Reading a minibinder's interface with ImpC

A tryptophan on one of the helices of the ImpC protein is the landmark of this site. Beside its broad ring lie nonpolar side chains from helices and strands, bordered by a polar loop. A 90-residue minibinder is modelled against this surface, mainly through its first helix. All structures and binding effects here are calculated, and only experiments could confirm them.

The target sequence is MLRLVMLRIELLFDELQLKNMKPGTLKALREEVEKKLSSRGYEFRLRVEKASSPMVSISGTSNAKEKQKIMDMLEEIWMDT

The starting binder is EEEEEEEEEEEEEEEDEEDRRIRIQILLLIMILQFLARQGSKKAKKAFEKSEKRAIKFIEKLEKNGYKKIVEEFKDEIFKIFRKYREKKQ

The two are predicted to dock like this:
């Protein structure tokens, strides 16, 4: 049975964070995160978008260890390990 | 090898792929630093300081490897995050 509430990951970036990004950077980030999560077997909805306020949200789970594992995966992307 | 500046729009994937990867890494770094800085737990403060040290090394590595233009675009923002974090810690 899938979970009653879908795992939802939202990475929202504001204009300042995106100031010097090239077009397509958010799409590429979404693809990278999606590949990483899918390769680990997660079922999820992912939003990687521009918004008026920056936000990092992992919802659809009350398990703090699961949230931490997802944050660790995001850190793996930037730490190039 | 100055084609680099440009209009390789059908071929940009190779050159832009490395630049794009670096920009993705920087964007995630900024997001994670700001996320950790907003949390008030002792664990989050330690995590921020660890990521700060790694970020400084990451920036130095990029500058050494010919990515100084990209670094210059983001260095001020990243270090502003470090300064604001320390101002709040006081």
């Amino acid at each position: 049975m899938l979970r009653l509430v879908m795992l939802r990951i939202e990475l929202l970036f504001d204009e300042l964070q995106l100031k010097n990004m090239k077009p397509g950077t958010l799409k590429a980030l979404r693809e990278e995160v999606e590949k990483k999560l899918s390769s680990r077997g997660y079922e999820f909805r992912l939003r990687v978008e521009k918004a008026s306020s920056p936000m990092v949200s992992i919802s659809g789970t009350s398990n703090a260890k699961e949230k931490q594992k997802i944050m660790d995966m995001l850190e793996e992307i930037w730490m190039d390990t | 090898e100055e084609e680099e500046e440009e209009e390789e729009e059908e071929e940009e994937e190779e050159e832009d792929e490395e630049d794009r990867r670096i920009r993705i890494q920087i964007l995630l770094l900024i997001m994670i630093l700001q996320f950790l800085a907003r949390q008030g737990s002792k664990k989050a403060k330690k995590a921020f300081e660890k990521s700060e040290k790694r970020a400084i090394k990451f920036i130095e590595k990029l500058e050494k490897n010919g990515y100084k233009k990209i670094v210059e675009e983001f260095k001020d923002e990243i270090f502003k995050i470090f300064r604001k974090y320390r101002e709040k810690k006081q």

Every mutation is in the binder. Each variant is compared with the reference, the best design so far, which at first is the starting binder.

What happens with Ile32→Pro and Glu77→Ile? Ile32 rests against the target's Leu74 and Glu75, while Glu77 grazes its Leu16 and Gln17. The variant is a far poorer predicted binder, with no reliable placement on the target. Proline probably disrupts the main binding helix, though the other mutation may contribute.

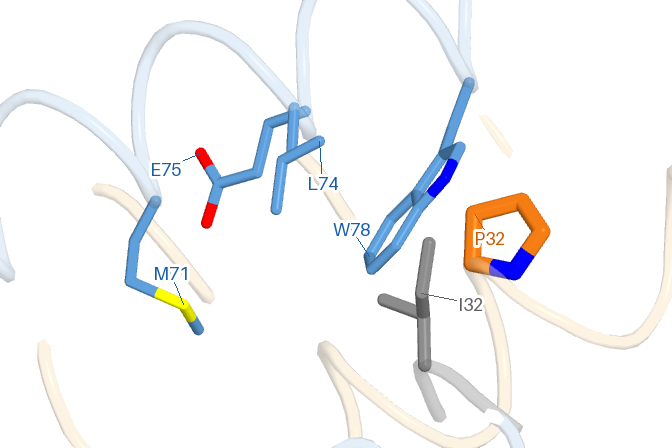
Ile32→Pro near target Met71, Leu74, Glu75 and Trp78, with the old side chain gray, the new one orange and the target's residues blue. Here and below, any dashes link polar atoms that lie close in one sampled model; a bond that most other predictions lack is treated as absent in the text.

What does Phe35→Tyr do to a ring lying against the target's Val56 and Met71? Predicted binding is about the same. Tyrosine keeps both partners, suggesting that its hydroxyl is tolerated but adds little.

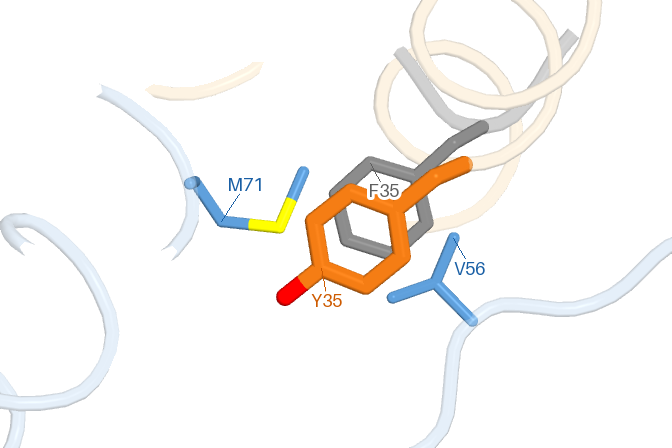
Phe35→Tyr with target Val56 and Met71.

How do Ile24→Val and Met31→Ala fare? Ile24 meets the target's Ala28 and Leu29, and Met31 reaches its Leu11, Phe13 and Val56. The result is a better predicted binder and becomes the reference. Val24 keeps its partners, while Ala31 retains only Phe13. Binder Arg21 loses a salt bridge to target Glu32, but binder Gln25, Leu27 and Leu28 gain target Thr81, Leu29 and Leu74, respectively. Smaller side chains may let the helix settle more snugly, although neither mutation can be credited alone.

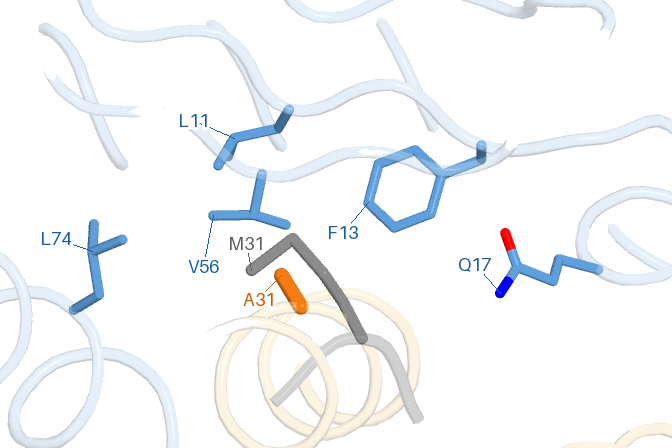
Met31→Ala with target Leu11, Phe13, Gln17, Val56 and Leu74.

What about Glu11→His with Leu29→Phe? Glu11 sits in a loop without lasting target contact, and the binder's Leu29 leans on target Trp78. This pair makes a poorer predicted binder. His11 stays free and Phe29 still meets the tryptophan, so the contacts leave the decline unexplained.

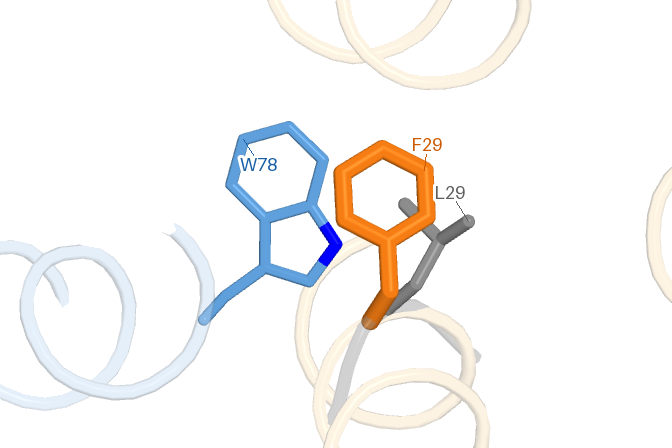
Leu29→Phe with target Trp78.

Suppose we make Glu9→Gln and Phe35→Val? Loop residue Glu9 has no regular partner, while Phe35 now spans the target's Val56, Ile58 and Met71. We get a poorer predicted binder. Gln9 remains free and Val35 misses Ile58, while binder Glu73 loses a hydrogen bond to target Asn20. Valine may be too short for this nonpolar patch, though its effect is not isolated.

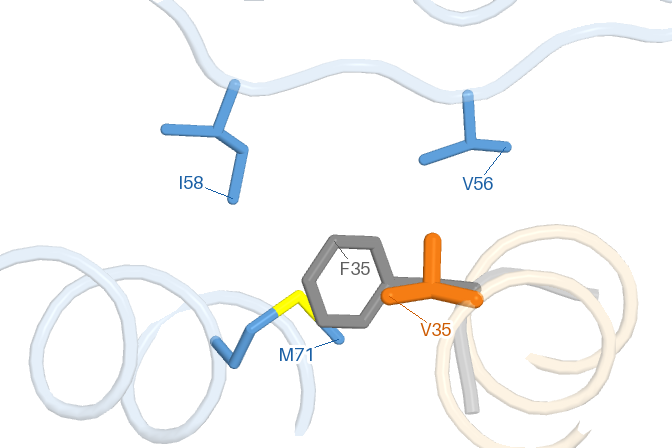
Phe35→Val with target Val56, Ile58 and Met71.

What follows from Leu27→Tyr and Glu77→Arg? Leu27 nestles among the target's Phe13, Leu18, Met21 and Leu29, and Glu77 touches its Leu16. The variant is a much poorer predicted binder, and its position on the target is uncertain. Tyrosine may overfill the leucine's niche, but the charge reversal could also matter.

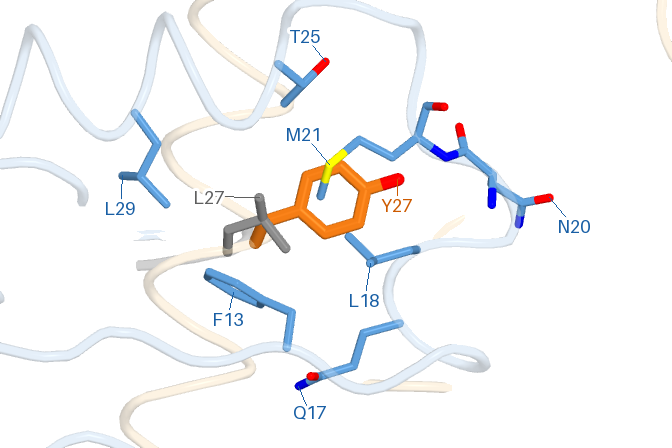
Leu27→Tyr with target Phe13, Leu18, Met21 and Leu29 among its neighbors.

Where do Ile26→Asp and Phe35→Ile lead? Ile26 contacts target Met21, and Phe35 covers the patch around target Val56. They yield a far poorer predicted binder, with no trustworthy arrangement of the complex. Aspartate brings charge to a nonpolar contact and suits helices poorly, while isoleucine lacks the ring's reach. Either could be responsible.

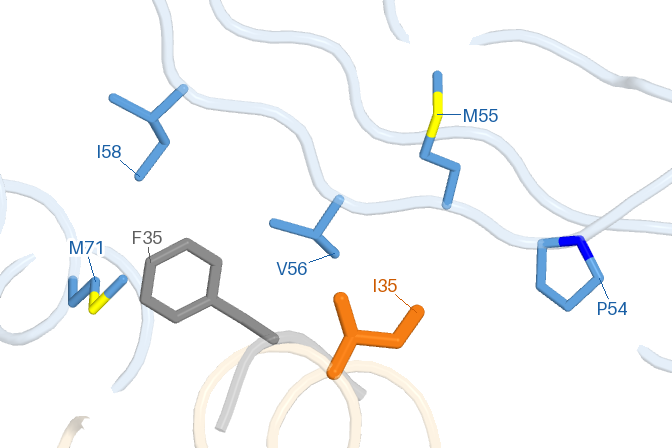
Phe35→Ile with target Pro54, Met55, Val56, Ile58 and Met71.

What is the effect of Glu15→Asn, at a loop residue touching target Lys22? It is neither a better nor a poorer predicted binder. Asn15 leaves the target, while binder Arg20 gains a hydrogen bond to the backbone of target Pro23. The original contact appears dispensable.

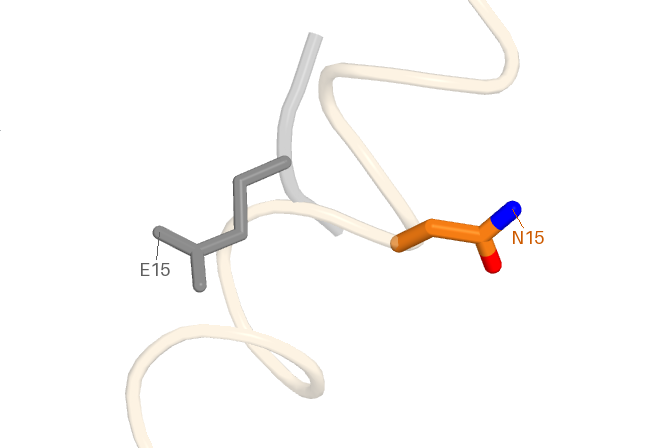
Glu15→Asn, with the old binder laid onto the new pose and no target residue close enough to draw.

How does the site respond to Gln25→Tyr and Arg54→Glu? Gln25 hydrogen-bonds to the backbone of target Trp78 and touches Thr81. Arg54, on the second helix, forms a salt bridge with target Glu75 and lies against Trp78 and Met79. A poorer predicted binder results. Tyr25 hydrogen-bonds to Thr81 and, through its backbone, to Trp78, but no longer lies against the tryptophan. Glu54 loses the salt bridge and may repel Glu75. Either change could explain the decline.

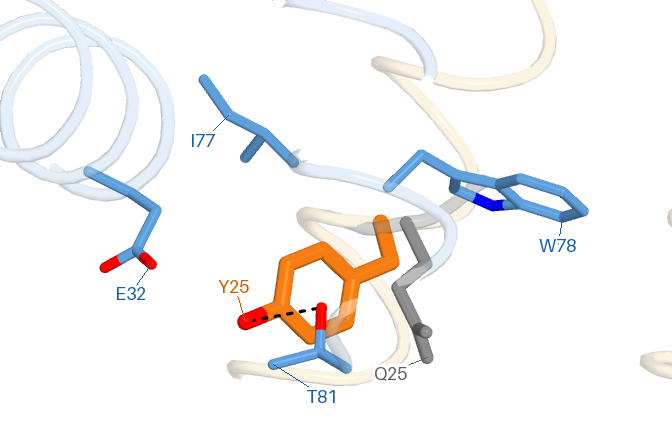
Gln25→Tyr with target Glu32, Ile77, Trp78 and Thr81.

And Arg54→Gln alone, at that same arginine beside target Glu75, Trp78 and Met79? This is a comparable predicted binder. Gln54 keeps only Trp78, so the salt bridge seems unnecessary. Losing it is therefore unlikely to account by itself for the previous result.

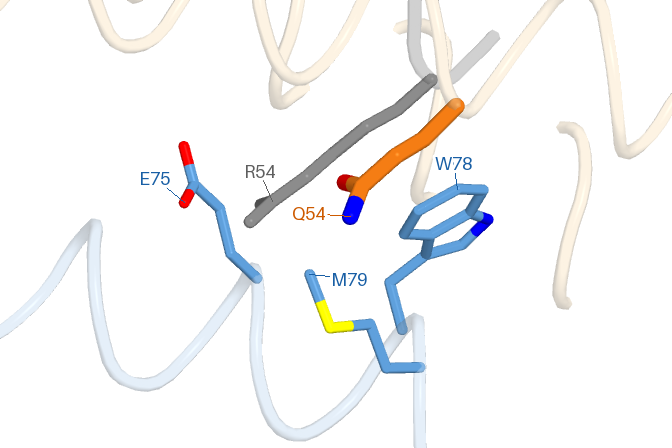
Arg54→Gln with target Glu75, Trp78 and Met79.

What should we expect of Leu27→Gln with Ala55→Asn? Leu27 occupies the niche by target Phe13 and Met21, and Ala55 just brushes target Trp78. Together they give a far poorer predicted binder that cannot be placed with confidence. Burying a polar amide among greasy side chains is probably costly, though asparagine may also unsettle the second helix.

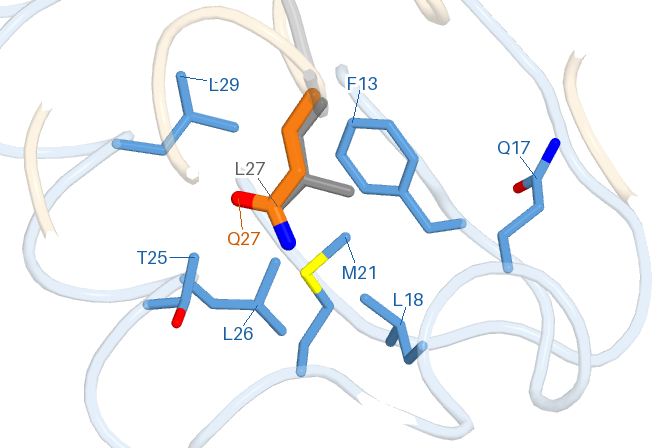
Leu27→Gln, laid onto the earlier design's pose, with target Phe13, Leu18, Met21 and Leu29 among its neighbors.

What comes of Ile30→Tyr, where the isoleucine touches target Phe13? This single mutation makes a better predicted binder and is carried forward. Tyr30 keeps Phe13 and extends to target Gln17, although binder Ala31 loses touch with Phe13. A ring with a polar tip plausibly suits this border between a nonpolar strand residue and a polar loop.

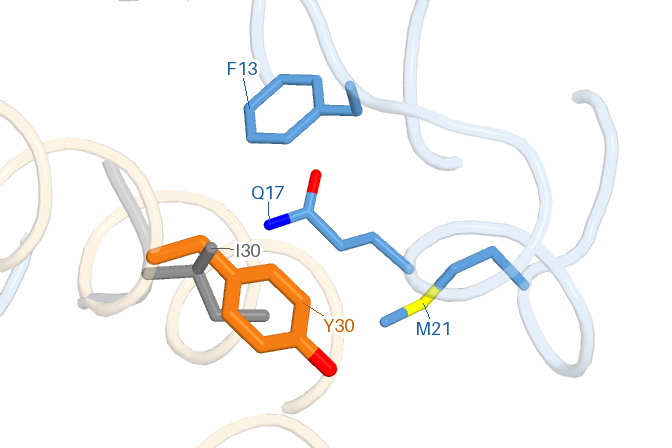
Ile30→Tyr with target Phe13, Gln17 and Met21.

How about Leu36→Gln, at a residue that only skims the target's Gln68 and Glu75? The variant is an equivalent predicted binder. Gln36 gains a hydrogen bond to Glu75, but at the interface's edge such a bond may merely replace one with water.

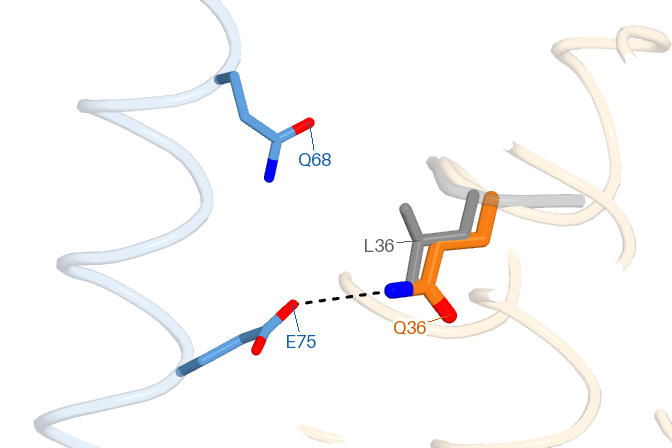
Leu36→Gln with target Gln68 and Glu75.

What do Glu15→Ala and Gln34→His bring? Glu15 touches target Lys22, and Gln34 hydrogen-bonds to target Gln17. The outcome is a poorer predicted binder. Ala15 loses its contact, while His34 keeps the bond and adds target Pro54. The contacts offer no clear reason, although the neutral result with Asn15 casts some suspicion on the histidine.

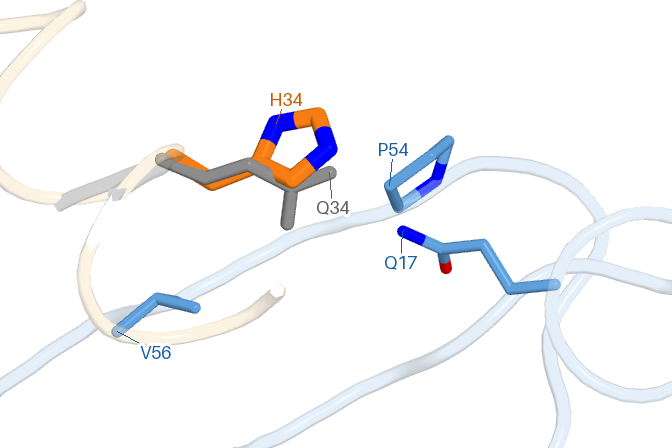
Gln34→His with target Gln17, Pro54 and Val56.

What if we combine Gln25→Lys and Phe74→His? Gln25 hydrogen-bonds with target Trp78 and lies against both it and Thr81. Phe74, on the third helix, has no persistent target contact in the reference. This is a better predicted binder, and both mutations join the reference. Lys25 preserves the glutamine's interactions. His74 hydrogen-bonds to the backbone of target Lys19 and touches Met21, while binder Glu73 gains a hydrogen bond to target Asn20. A firmer hold on this loop may explain the gain, but the mutations are not tested separately.

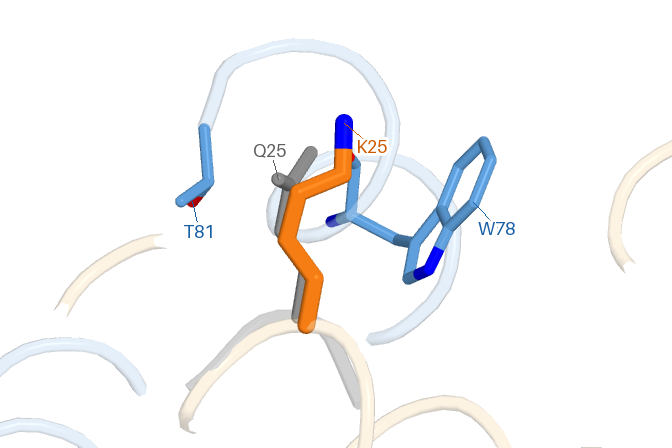
Gln25→Lys with target Trp78 and Thr81.

What does Ile32→Thr change, given the isoleucine's contacts with target Leu74 and Glu75? Predicted binding holds roughly level. Thr32 gives up Leu74 and hydrogen-bonds to target Trp78, while binder Lys25 loses its bonds to that tryptophan. The gains and losses may cancel.

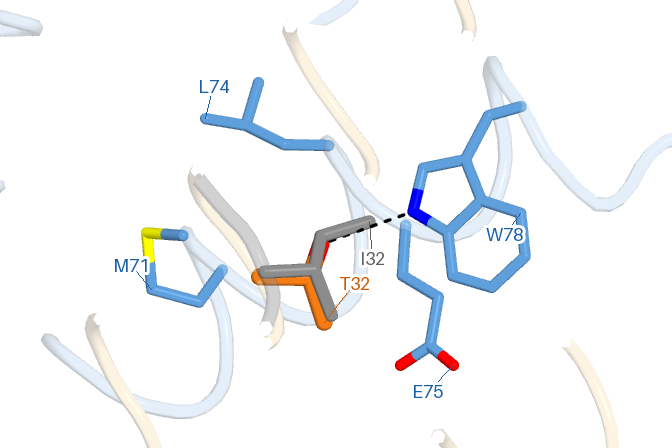
Ile32→Thr with target Met71, Leu74, Glu75 and Trp78.

How do Phe58→Leu and Asn65→Lys compare with the reference? Phe58 lies against target Trp78, and Asn65 has no steady partner. The reference stays, as this is a poorer predicted binder. Leu58 still touches the tryptophan and Lys65 remains free. Leucine may cover the indole less well than a ring does, but the contacts do not settle the cause.

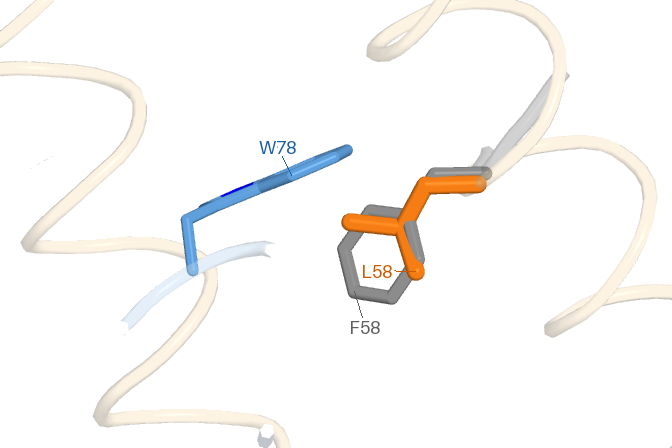
Phe58→Leu with target Trp78.

What happens when Glu15→Asn and Phe35→Tyr come together? Glu15 now hydrogen-bonds to target Thr25, and Phe35 meets target Val56, Ile58 and Met71. The pair gives a similar predicted binder. Asn15 lets go and Tyr35 keeps the ring's partners, consistent with the little effect each has alone.

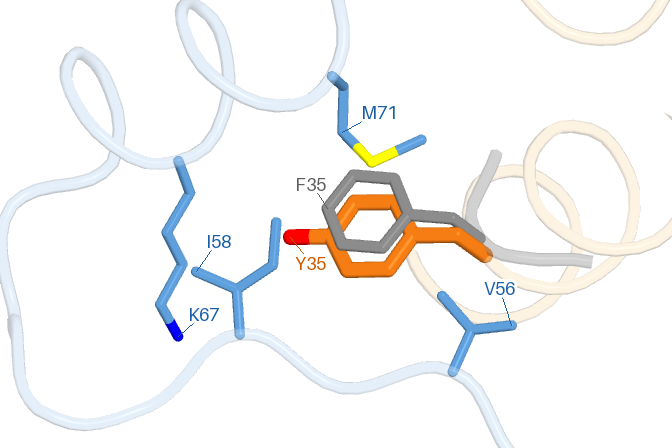
Phe35→Tyr with target Val56, Ile58, Lys67 and Met71.

The best design carries Ile24→Val, Gln25→Lys, Ile30→Tyr, Met31→Ala and Phe74→His. It is a far better predicted binder than the starting design, and its interface is modelled with confidence.

Its sequence is EEEEEEEEEEEEEEEDEEDRRIRVKILLLYAILQFLARQGSKKAKKAFEKSEKRAIKFIEKLEKNGYKKIVEEHKDEIFKIFRKYREKKQ

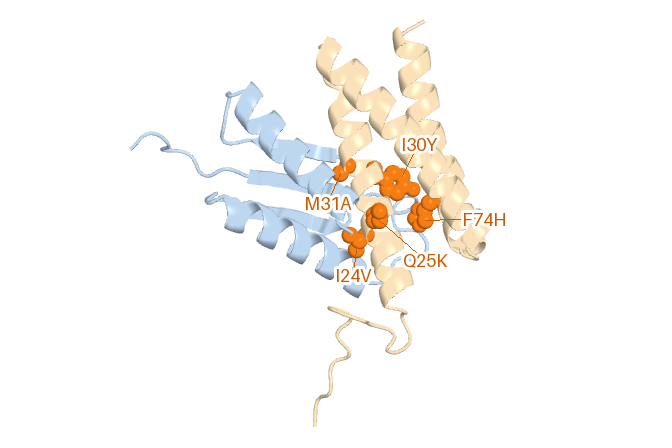
The whole final complex, with the target pale blue, the binder pale orange and the side chains that differ from the start as orange spheres.

So what does this target want? The predictions favor an unbroken first helix with a nonpolar center: Leu27 in the niche by target Phe13 and Met21, Leu28 against target Leu74 and Trp78, and the compact pair Val24 and Ala31. They favor aromatic rings on either side, with Tyr30 reaching target Gln17 and phenylalanine or tyrosine at binder position 35 covering target Val56, Ile58 and Met71. Binder Lys25 and Phe58 flank target Trp78, while binder Glu73 and His74 offer hydrogen bonds to the target loop at Lys19 and Asn20.

The predictions count against proline in the binding helix, a polar or bulky residue at binder position 27, aspartate at 26 and shorter branched side chains at 35, though each warning comes from paired mutations. An extra hydrogen bond at the edge, on its own, brings no evident gain in predicted binding.